# Nanobody replacements at an ATPase interface

Target, an ATPase or one domain of it: MKQRSQSERVRPARWSPFAVEPIHNRYRQPDKAPAASCCPVCGAVYLKGRWLWRSPPPGATSLICSACQRAADQMPAARIHLSGDFEAAHREEILTLARHREADLRADHPMERIMAVESTSSGTDILTTGFHLARDIGHAIHHAFHGHLTFDYGNAETELHVKWSR

Starting nanobody: QVQLVESGGGVVQAGGSLRLSCAASGSDFYIIDMAWYRQAPGNVRRLVAAIRMDTGKTNYEDSVRGRFTISRDNAENTVSLQMNSLKPEDTAIYYCNVKTLAIGTIERISSWGQGTQVTVSS

Co-folded model of the target and the binder:
Amino acid sequence: MKQRSQSERVRPARWSPFAVEPIHNRYRQPDKAPAASCCPVCGAVYLKGRWLWRSPPPGATSLICSACQRAADQMPAARIHLSGDFEAAHREEILTLARHREADLRADHPMERIMAVESTSSGTDILTTGFHLARDIGHAIHHAFHGHLTFDYGNAETELHVKWSR
Amino acid sequence: QVQLVESGGGVVQAGGSLRLSCAASGSDFYIIDMAWYRQAPGNVRRLVAAIRMDTGKTNYEDSVRGRFTISRDNAENTVSLQMNSLKPEDTAIYYCNVKTLAIGTIERISSWGQGTQVTVSS
Repeated sequence: MKQRSQSERVRPARWSPFAVEPIHNRYRQPDKAPAASCCPVCGAVYLKGRWLWRSPPPGATSLICSACQRAADQMPAARIHLSGDFEAAHREEILTLARHREADLRADHPMERIMAVESTSSGTDILTTGFHLARDIGHAIHHAFHGHLTFDYGNAETELHVKWSR
Repeated sequence: QVQLVESGGGVVQAGGSLRLSCAASGSDFYIIDMAWYRQAPGNVRRLVAAIRMDTGKTNYEDSVRGRFTISRDNAENTVSLQMNSLKPEDTAIYYCNVKTLAIGTIERISSWGQGTQVTVSS
């Protein structure tokens, strides 16, 4: 059994001493949010029912957005599992594509972000704060590299589980 | 980039008390939780106590429950560990840990202090 070095004897950054149940509807927008709010983590501004990238208006209150709250709680909306010999050989190229898709989508949809990329025994997991981003990444990878792509909606762990292999 | 400054360690007789303090400094981070771990000679580093900075929710190792109290000061980004009824088996290097989100990227980051020695004499 591998024992971590002194600098590695502690749990990874993703691990938390606080158990959190996967209750995804708590990350929905509040029904009675203040007139304007600004996320203290990412700077997104909540106006008229939407999160947007813009300067906070005078008097905006502090409100952590759903994407940042998911990241803090380690409660992704979606997981993308990448596996296979091709994936292992082209991992950097695939992740670069995923980051590009995130940059494009988050420009107009601030709640759609990658919150973690993790190595697994069978491949790579990409965790996202929105399921639209995970779906977009899955389609982009399939378009560029083909392989086998599936979508599984509504499982107990996440709202969407994307699997891709080659 | 977050820096952690630990203080309060030392030598104390069994039954005595110590208070550890850890302050997080730097820019461009949002603190999720802070914790104390300890490492006794010849052993792995283990969780002692943790506190969520937004809610104040705590978690304690069973052997310290009721004797140690973790507390937070959000204005100073500081966590303290009040250690009462100390026993020789509490002797260890105590390390402060912080979990943060990097501002802008929402990357979750774990950072460690240098450690402070606590020695409990019989």

All structures and binding effects described here were computed, and none was measured.

## CDR3 near target Gln74 and CDR2 near target Phe18

The first mutant put glycine in place of the binder's Asp28 and tyrosine in place of its Arg108, which together raised predicted affinity. Position 28, in CDR1, had no stable contact with the target in either form. In CDR3, Arg108 had hydrogen-bonded to target Gln74 and the backbone of target Arg14, whereas the tyrosine packed against both residues. The binder also shifted, bringing its Asp33 and Leu47 against target Pro17 and its Asn59 against target Phe18. This comparison could not separate the two replacements, and both were carried forward in the running best.

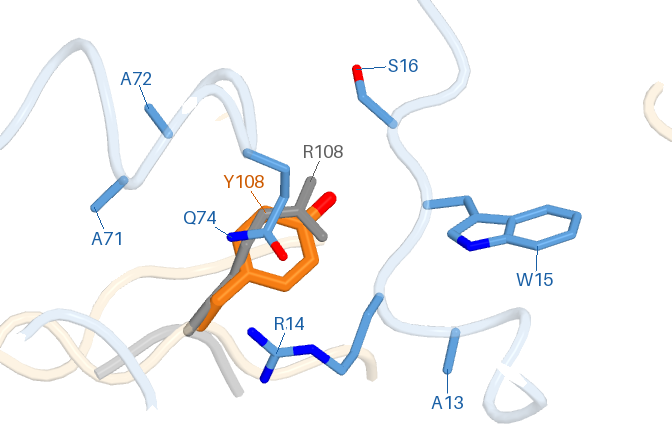
Tyrosine (orange) in place of Arg108 (gray), with target residues in blue, including Arg14, Trp15 and Gln74. Dashes in these pictures mark polar contacts in a single prediction; some don't hold up in repeat predictions, and the text doesn't count them.

The binder bearing tyrosine in place of Ala50, in CDR2, was predicted to stick less well than the running best. The small alanine had fitted against target Pro17 and Phe18, but tyrosine only grazed Phe18. The binder moved, its Asp33 lost both of those target residues, and its Arg52 came off Phe18. There was probably too little room for a ring, and Ala50 stayed.

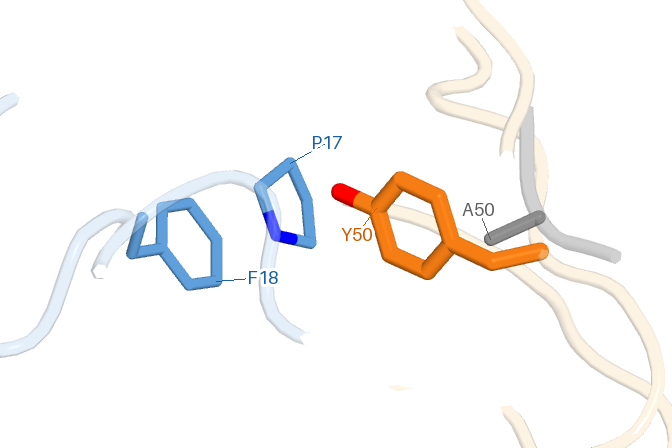
Tyrosine in place of Ala50, beside target Pro17 and Phe18.

Arginine in place of Tyr108, restoring the original residue, lowered modelled binding. In a shifted pose, it hydrogen-bonded to target Gln74 and lay against target Trp15, Ala71 and Gln74, without the tyrosine's packing on target Arg14. Because binder Gly28 was unchanged, this mutant isolated a preference for tyrosine, which was kept. A broad, neutral ring may suit this surface better than a flexible, charged chain.

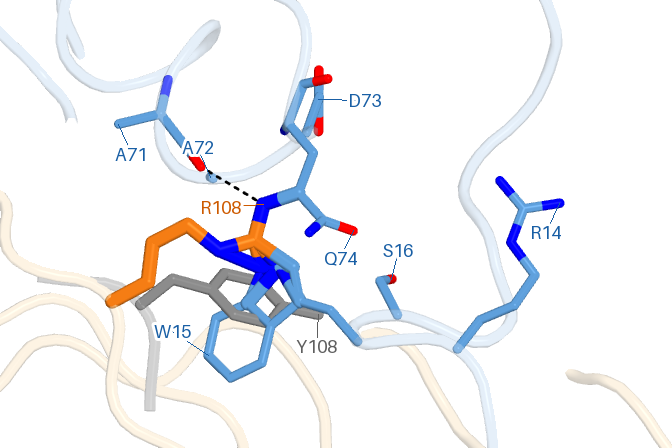
Arginine in place of Tyr108, near target Arg14, Trp15, Ala71 and Gln74.

The mutant with arginine in place of both Ala102 and Tyr108 was classed as affinity-reducing in the predictions. CDR3 position 102 only brushed target Val41 before and after. Arg108 now met target Trp15 and formed a salt bridge with target Glu118. The repositioned binder gained contacts with target Trp15 and Ser16, but its Leu101 left target Ala72. The new interactions apparently did not make up for the lost packing, and neither replacement was kept.

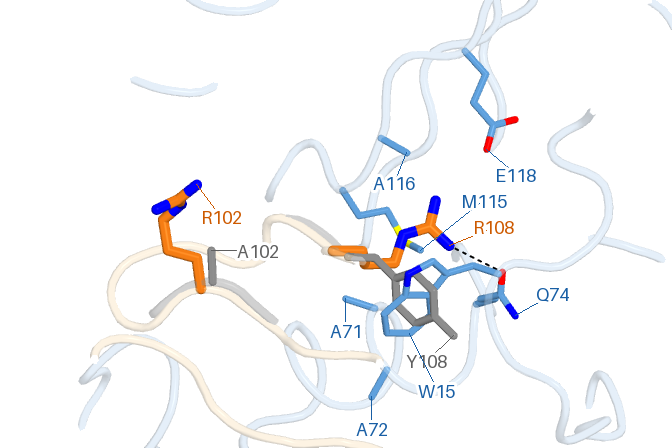
Arginine in place of Ala102 and Tyr108, with target Trp15, Gln74 and Glu118 among the residues shown.

## CDR3 along the target helix and strand

With methionine in place of the binder's Ile106, the predicted interaction with the target was strengthened. In the running best, isoleucine had rested on Cys68 and Ala71 of the target helix. Methionine kept both and also reached target Ala67, Arg113 and the strand residue Met115. Its longer, unbranched side chain probably spanned this largely nonpolar patch more easily. Met106 joined the running best.

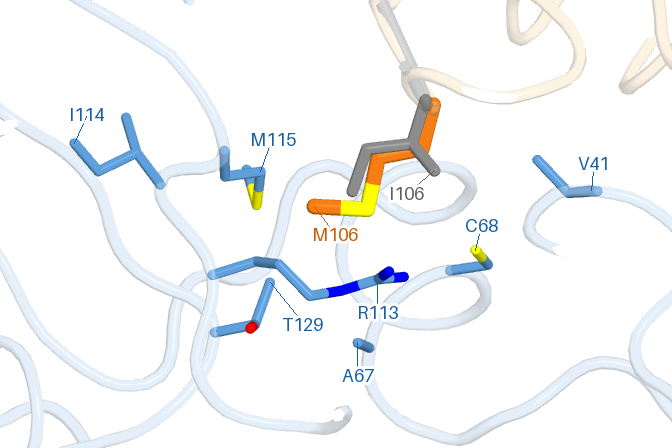
Methionine in place of Ile106, near target Ala67, Cys68, Arg113 and Met115.

Tyrosine in place of the neighbouring Glu107 sharply lowered this binder's predicted affinity. The glutamate had made no lasting contact with the target, and the mutant could not be placed reliably, so the contacts did not explain the loss. Glu107 was retained.

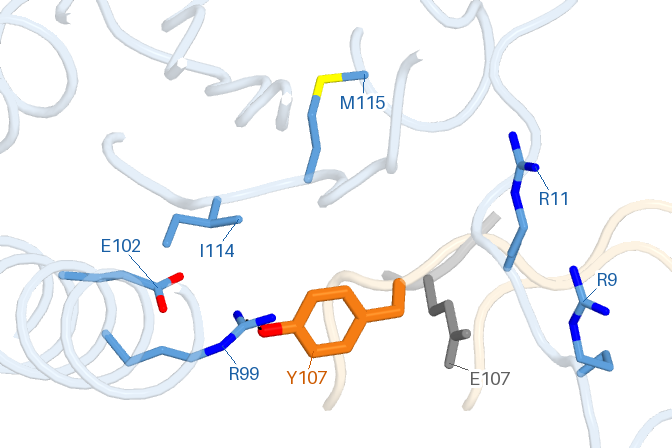
Tyrosine in place of Glu107, shown with target Arg9, Arg11, Arg99 and Met115.

The binder bearing tyrosine in place of Lys57 and glycine in place of Tyr108 was expected to hold the target far less well than the running best. In CDR2, Tyr57 kept the lysine's contact with target Phe18 and added target Glu21. Gly108 merely skimmed target Ala71, Ala72 and Gln74, where the ring had packed against Gln74. The pose changed, adding hydrogen bonds to target Pro40 and Gln69 but breaking the salt bridge from binder Arg52 to target Asp73. Removing the ring was a plausible cause, though not an isolated one. Both replacements were dropped.

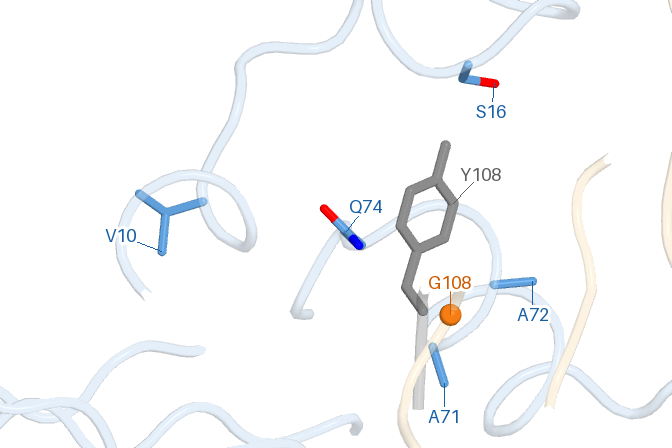
Glycine in place of Tyr108, near target Ala71, Ala72 and Gln74.

Threonine in place of Tyr108, made alone, greatly lowered computed binding. It traded packing on target Gln74 for a hydrogen bond to the backbone of target Ala71. Binder Lys99 gained a hydrogen bond to the backbone of target Ala72, while binder Asp33 lost target Pro17. Hydrogen bonds at a surface compete with water, and these seemed a poor substitute for the ring's coverage. Tyr108 stayed.

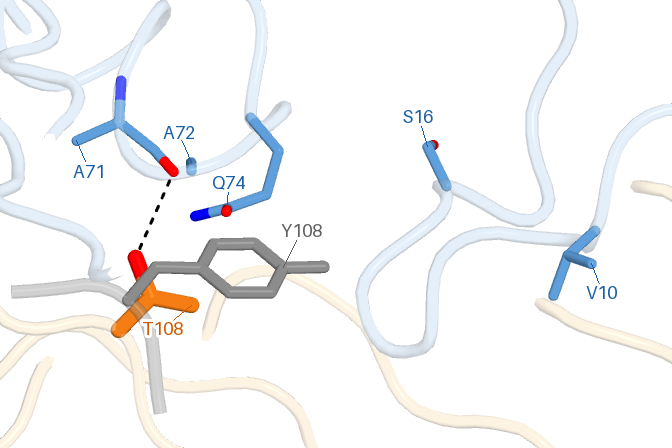
Threonine in place of Tyr108, near target Ala71, Ala72 and Gln74.

## CDR1 and CDR3 around target Pro17 and Ala72

Phenylalanine in place of Asp33, in CDR1, was classed as roughly neutral for predicted affinity. Although the binder shifted, the ring lay against target Pro17 and Phe18, as the aspartate had. A more hydrophobic partner for these two residues brought no evident advantage, and the running best kept Asp33.

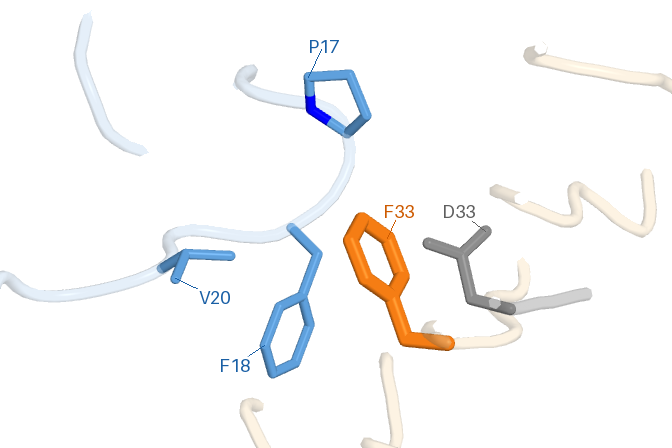
Phenylalanine in place of Asp33, beside target Pro17, Phe18 and Val20.

In the mutant with tyrosine in place of Leu101, the modelled interaction was severely weakened. This CDR3 leucine had bridged target Val41 and the target helix residues Cys68, Ala71 and Ala72. Tyrosine held only Val41. As the binder moved, its Tyr30 lost packing on that valine, its Gly104 lost a backbone hydrogen bond to it, and its Asp33 came close to the like-charged target Asp73. The ring was probably too bulky for a site that leucine filled neatly, so Leu101 remained.

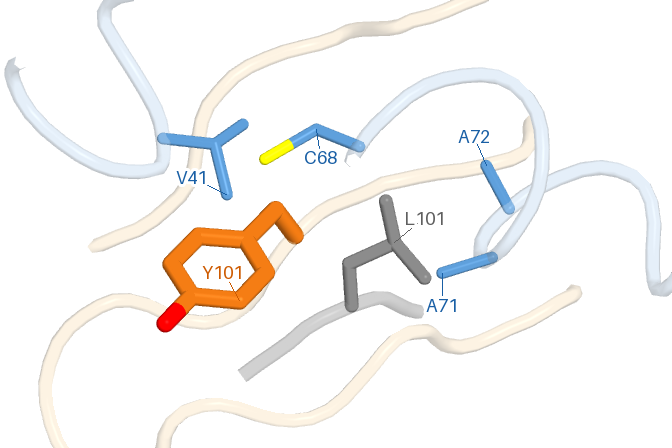
Tyrosine in place of Leu101, among target Val41, Cys68, Ala71 and Ala72.

Glycine in place of Ile32, in CDR1, cut predicted affinity steeply. Isoleucine had rested on target Ala72, and no dependable pose emerged for the mutant. Glycine may have removed useful nonpolar contact or made the loop too flexible, but neither explanation could be checked. The replacement was discarded.

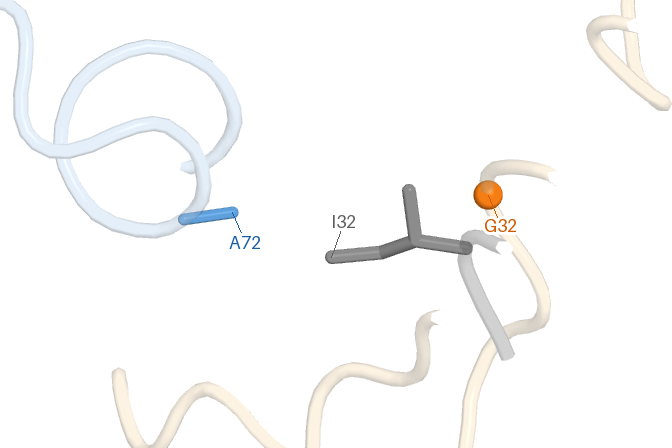
Glycine in place of Ile32, beside target Ala72.

The binder bearing aspartate in place of Ile109 was predicted to stick worse than the running best. Neither side chain at this CDR3 position touched the target consistently. The pose shifted, with binder Lys99 reaching target Pro17 and binder Tyr108 reaching target Arg14, but those gains did not account for the decline. Ile109 was kept.

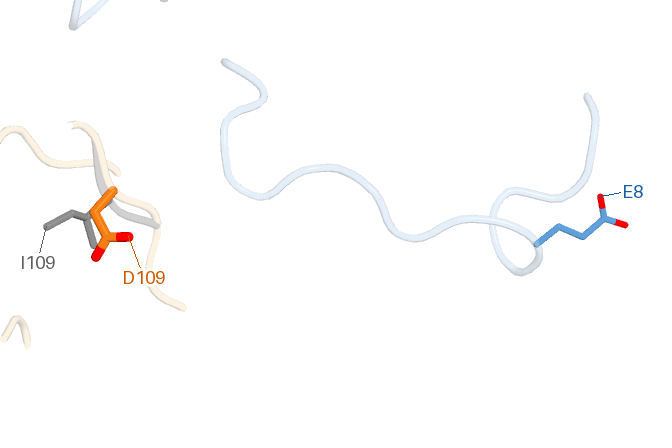
Aspartate in place of Ile109, shown with target Glu8.

Valine in place of Ile32 raised computed binding. It preserved the contact with target Ala72, and elsewhere binder Lys99 came to rest on target Pro17. Valine is one carbon smaller than isoleucine but, unlike glycine, still offers a branched, nonpolar side chain, which may have let the binder settle more comfortably. Val32 entered the running best.

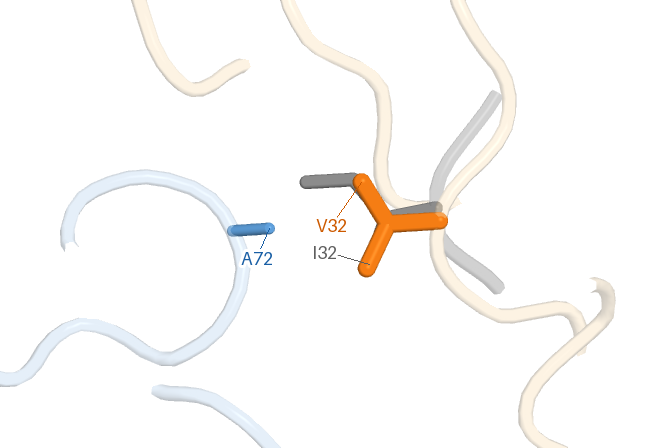
Valine in place of Ile32, beside target Ala72.

## The target loops bearing Trp15, Phe18 and Val41

Arginine in place of Tyr108, tried on this updated binder, was classed as affinity-reducing by prediction. By now the tyrosine packed against target Trp15 and Gln74 and hydrogen-bonded to the Trp15 backbone. Arginine touched both residues and target Ala71 but lacked that bond. In the altered pose, binder Val32 and the backbone of binder Ile109 picked up Trp15, apparently without compensating. The preference for tyrosine had survived the changes around it, and Tyr108 stayed.

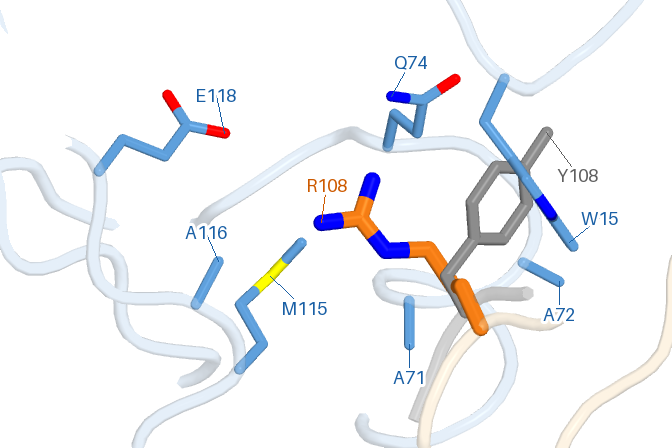
Arginine in place of Tyr108, near target Trp15, Ala71 and Gln74.

With threonine in place of Lys57, the predicted interaction was largely preserved. The long CDR2 lysine had lain against target Phe18, which the shorter threonine scarcely reached. That contact probably contributed little, perhaps because other binder residues also covered the ring. The running best was unchanged.

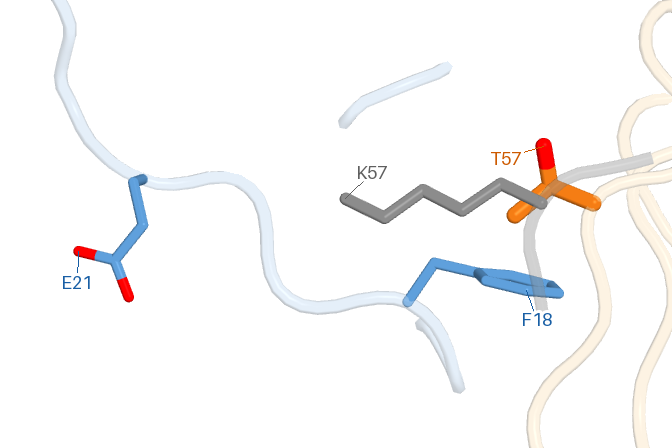
Threonine in place of Lys57, near target Phe18 and Glu21.

Alanine in place of Tyr30, together with leucine in place of Ile103, lowered predicted affinity by a wide margin. In CDR1, Tyr30 had covered target Pro40, Val41 and Ile64, while Ile103 in CDR3 had only glancing contact with the first two. The mutant's position on the target was uncertain. Losing an aromatic ring from this nonpolar patch seemed a likely contributor, but neither replacement was tested alone, and neither was kept.

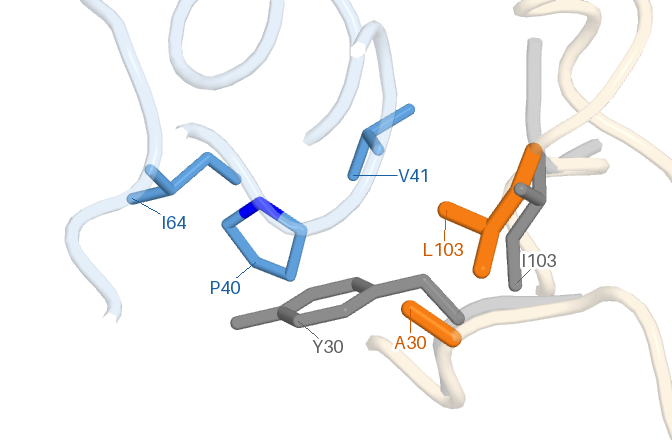
Alanine in place of Tyr30 and leucine in place of Ile103, laid onto the earlier design's pose beside target Pro40, Val41 and Ile64.

The binder bearing glutamine in place of Asp33 was expected to stick about as well as the running best. Glutamine kept target Phe18 but lost target Pro17. As the pose adjusted, binder Lys99 also left the proline and binder Asn59 packed against it, possibly offsetting those losses. Asp33 was retained.

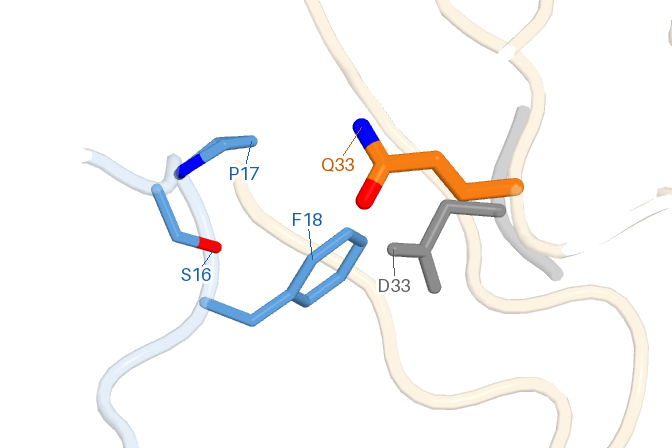
Glutamine in place of Asp33, beside target Ser16, Pro17 and Phe18.

## The whole interface

The best design overall carried glycine in place of Asp28, valine in place of Ile32, methionine in place of Ile106 and tyrosine in place of Arg108. It was predicted to bind far better than the starting nanobody, and its interface was modelled with confidence.

Final nanobody: QVQLVESGGGVVQAGGSLRLSCAASGSGFYIVDMAWYRQAPGNVRRLVAAIRMDTGKTNYEDSVRGRFTISRDNAENTVSLQMNSLKPEDTAIYYCNVKTLAIGTMEYISSWGQGTQVTVSS

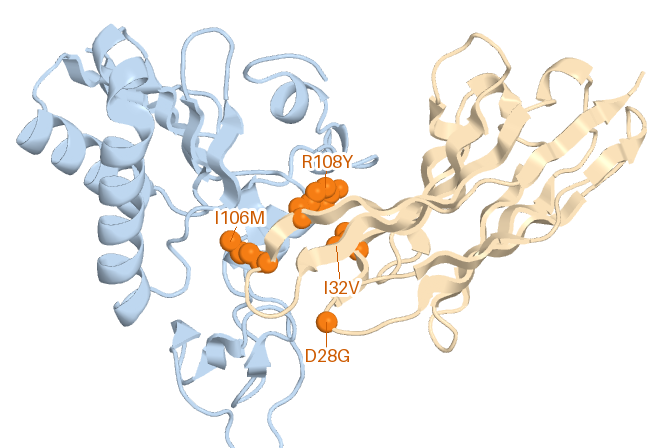
The final complex, with the target in pale blue, the binder in pale orange and the side chains that differ from the start as orange spheres.

Along the target helix, the predictions favored nonpolar binder side chains of well-matched size: a compact valine at 32 against target Ala72, leucine at 101 between the helix and target Val41, and methionine at 106 reaching target Arg113 and Met115. At binder position 108 they preferred tyrosine, lying against target Trp15 and Gln74, to arginine or threonine. The favored design also kept its Tyr30 over target Pro40, Val41 and Ile64, and a backbone hydrogen bond from its Gly104 to that valine.

Around target Pro17 and Phe18, the predictions favored a small residue at binder position 50, accompanied by Asn59 and by Arg52 with its salt bridge to target Asp73. Binder position 33 tolerated phenylalanine or glutamine, and 57 tolerated threonine. The changes to avoid, by these predictions, were bulky rings at 50 or 101, glycine at 32, and giving up the ring at 108 even for new polar contacts. Tyrosine at 107 and aspartate at 109 were also disfavored, so a binder position without a stable target contact was not necessarily free to change.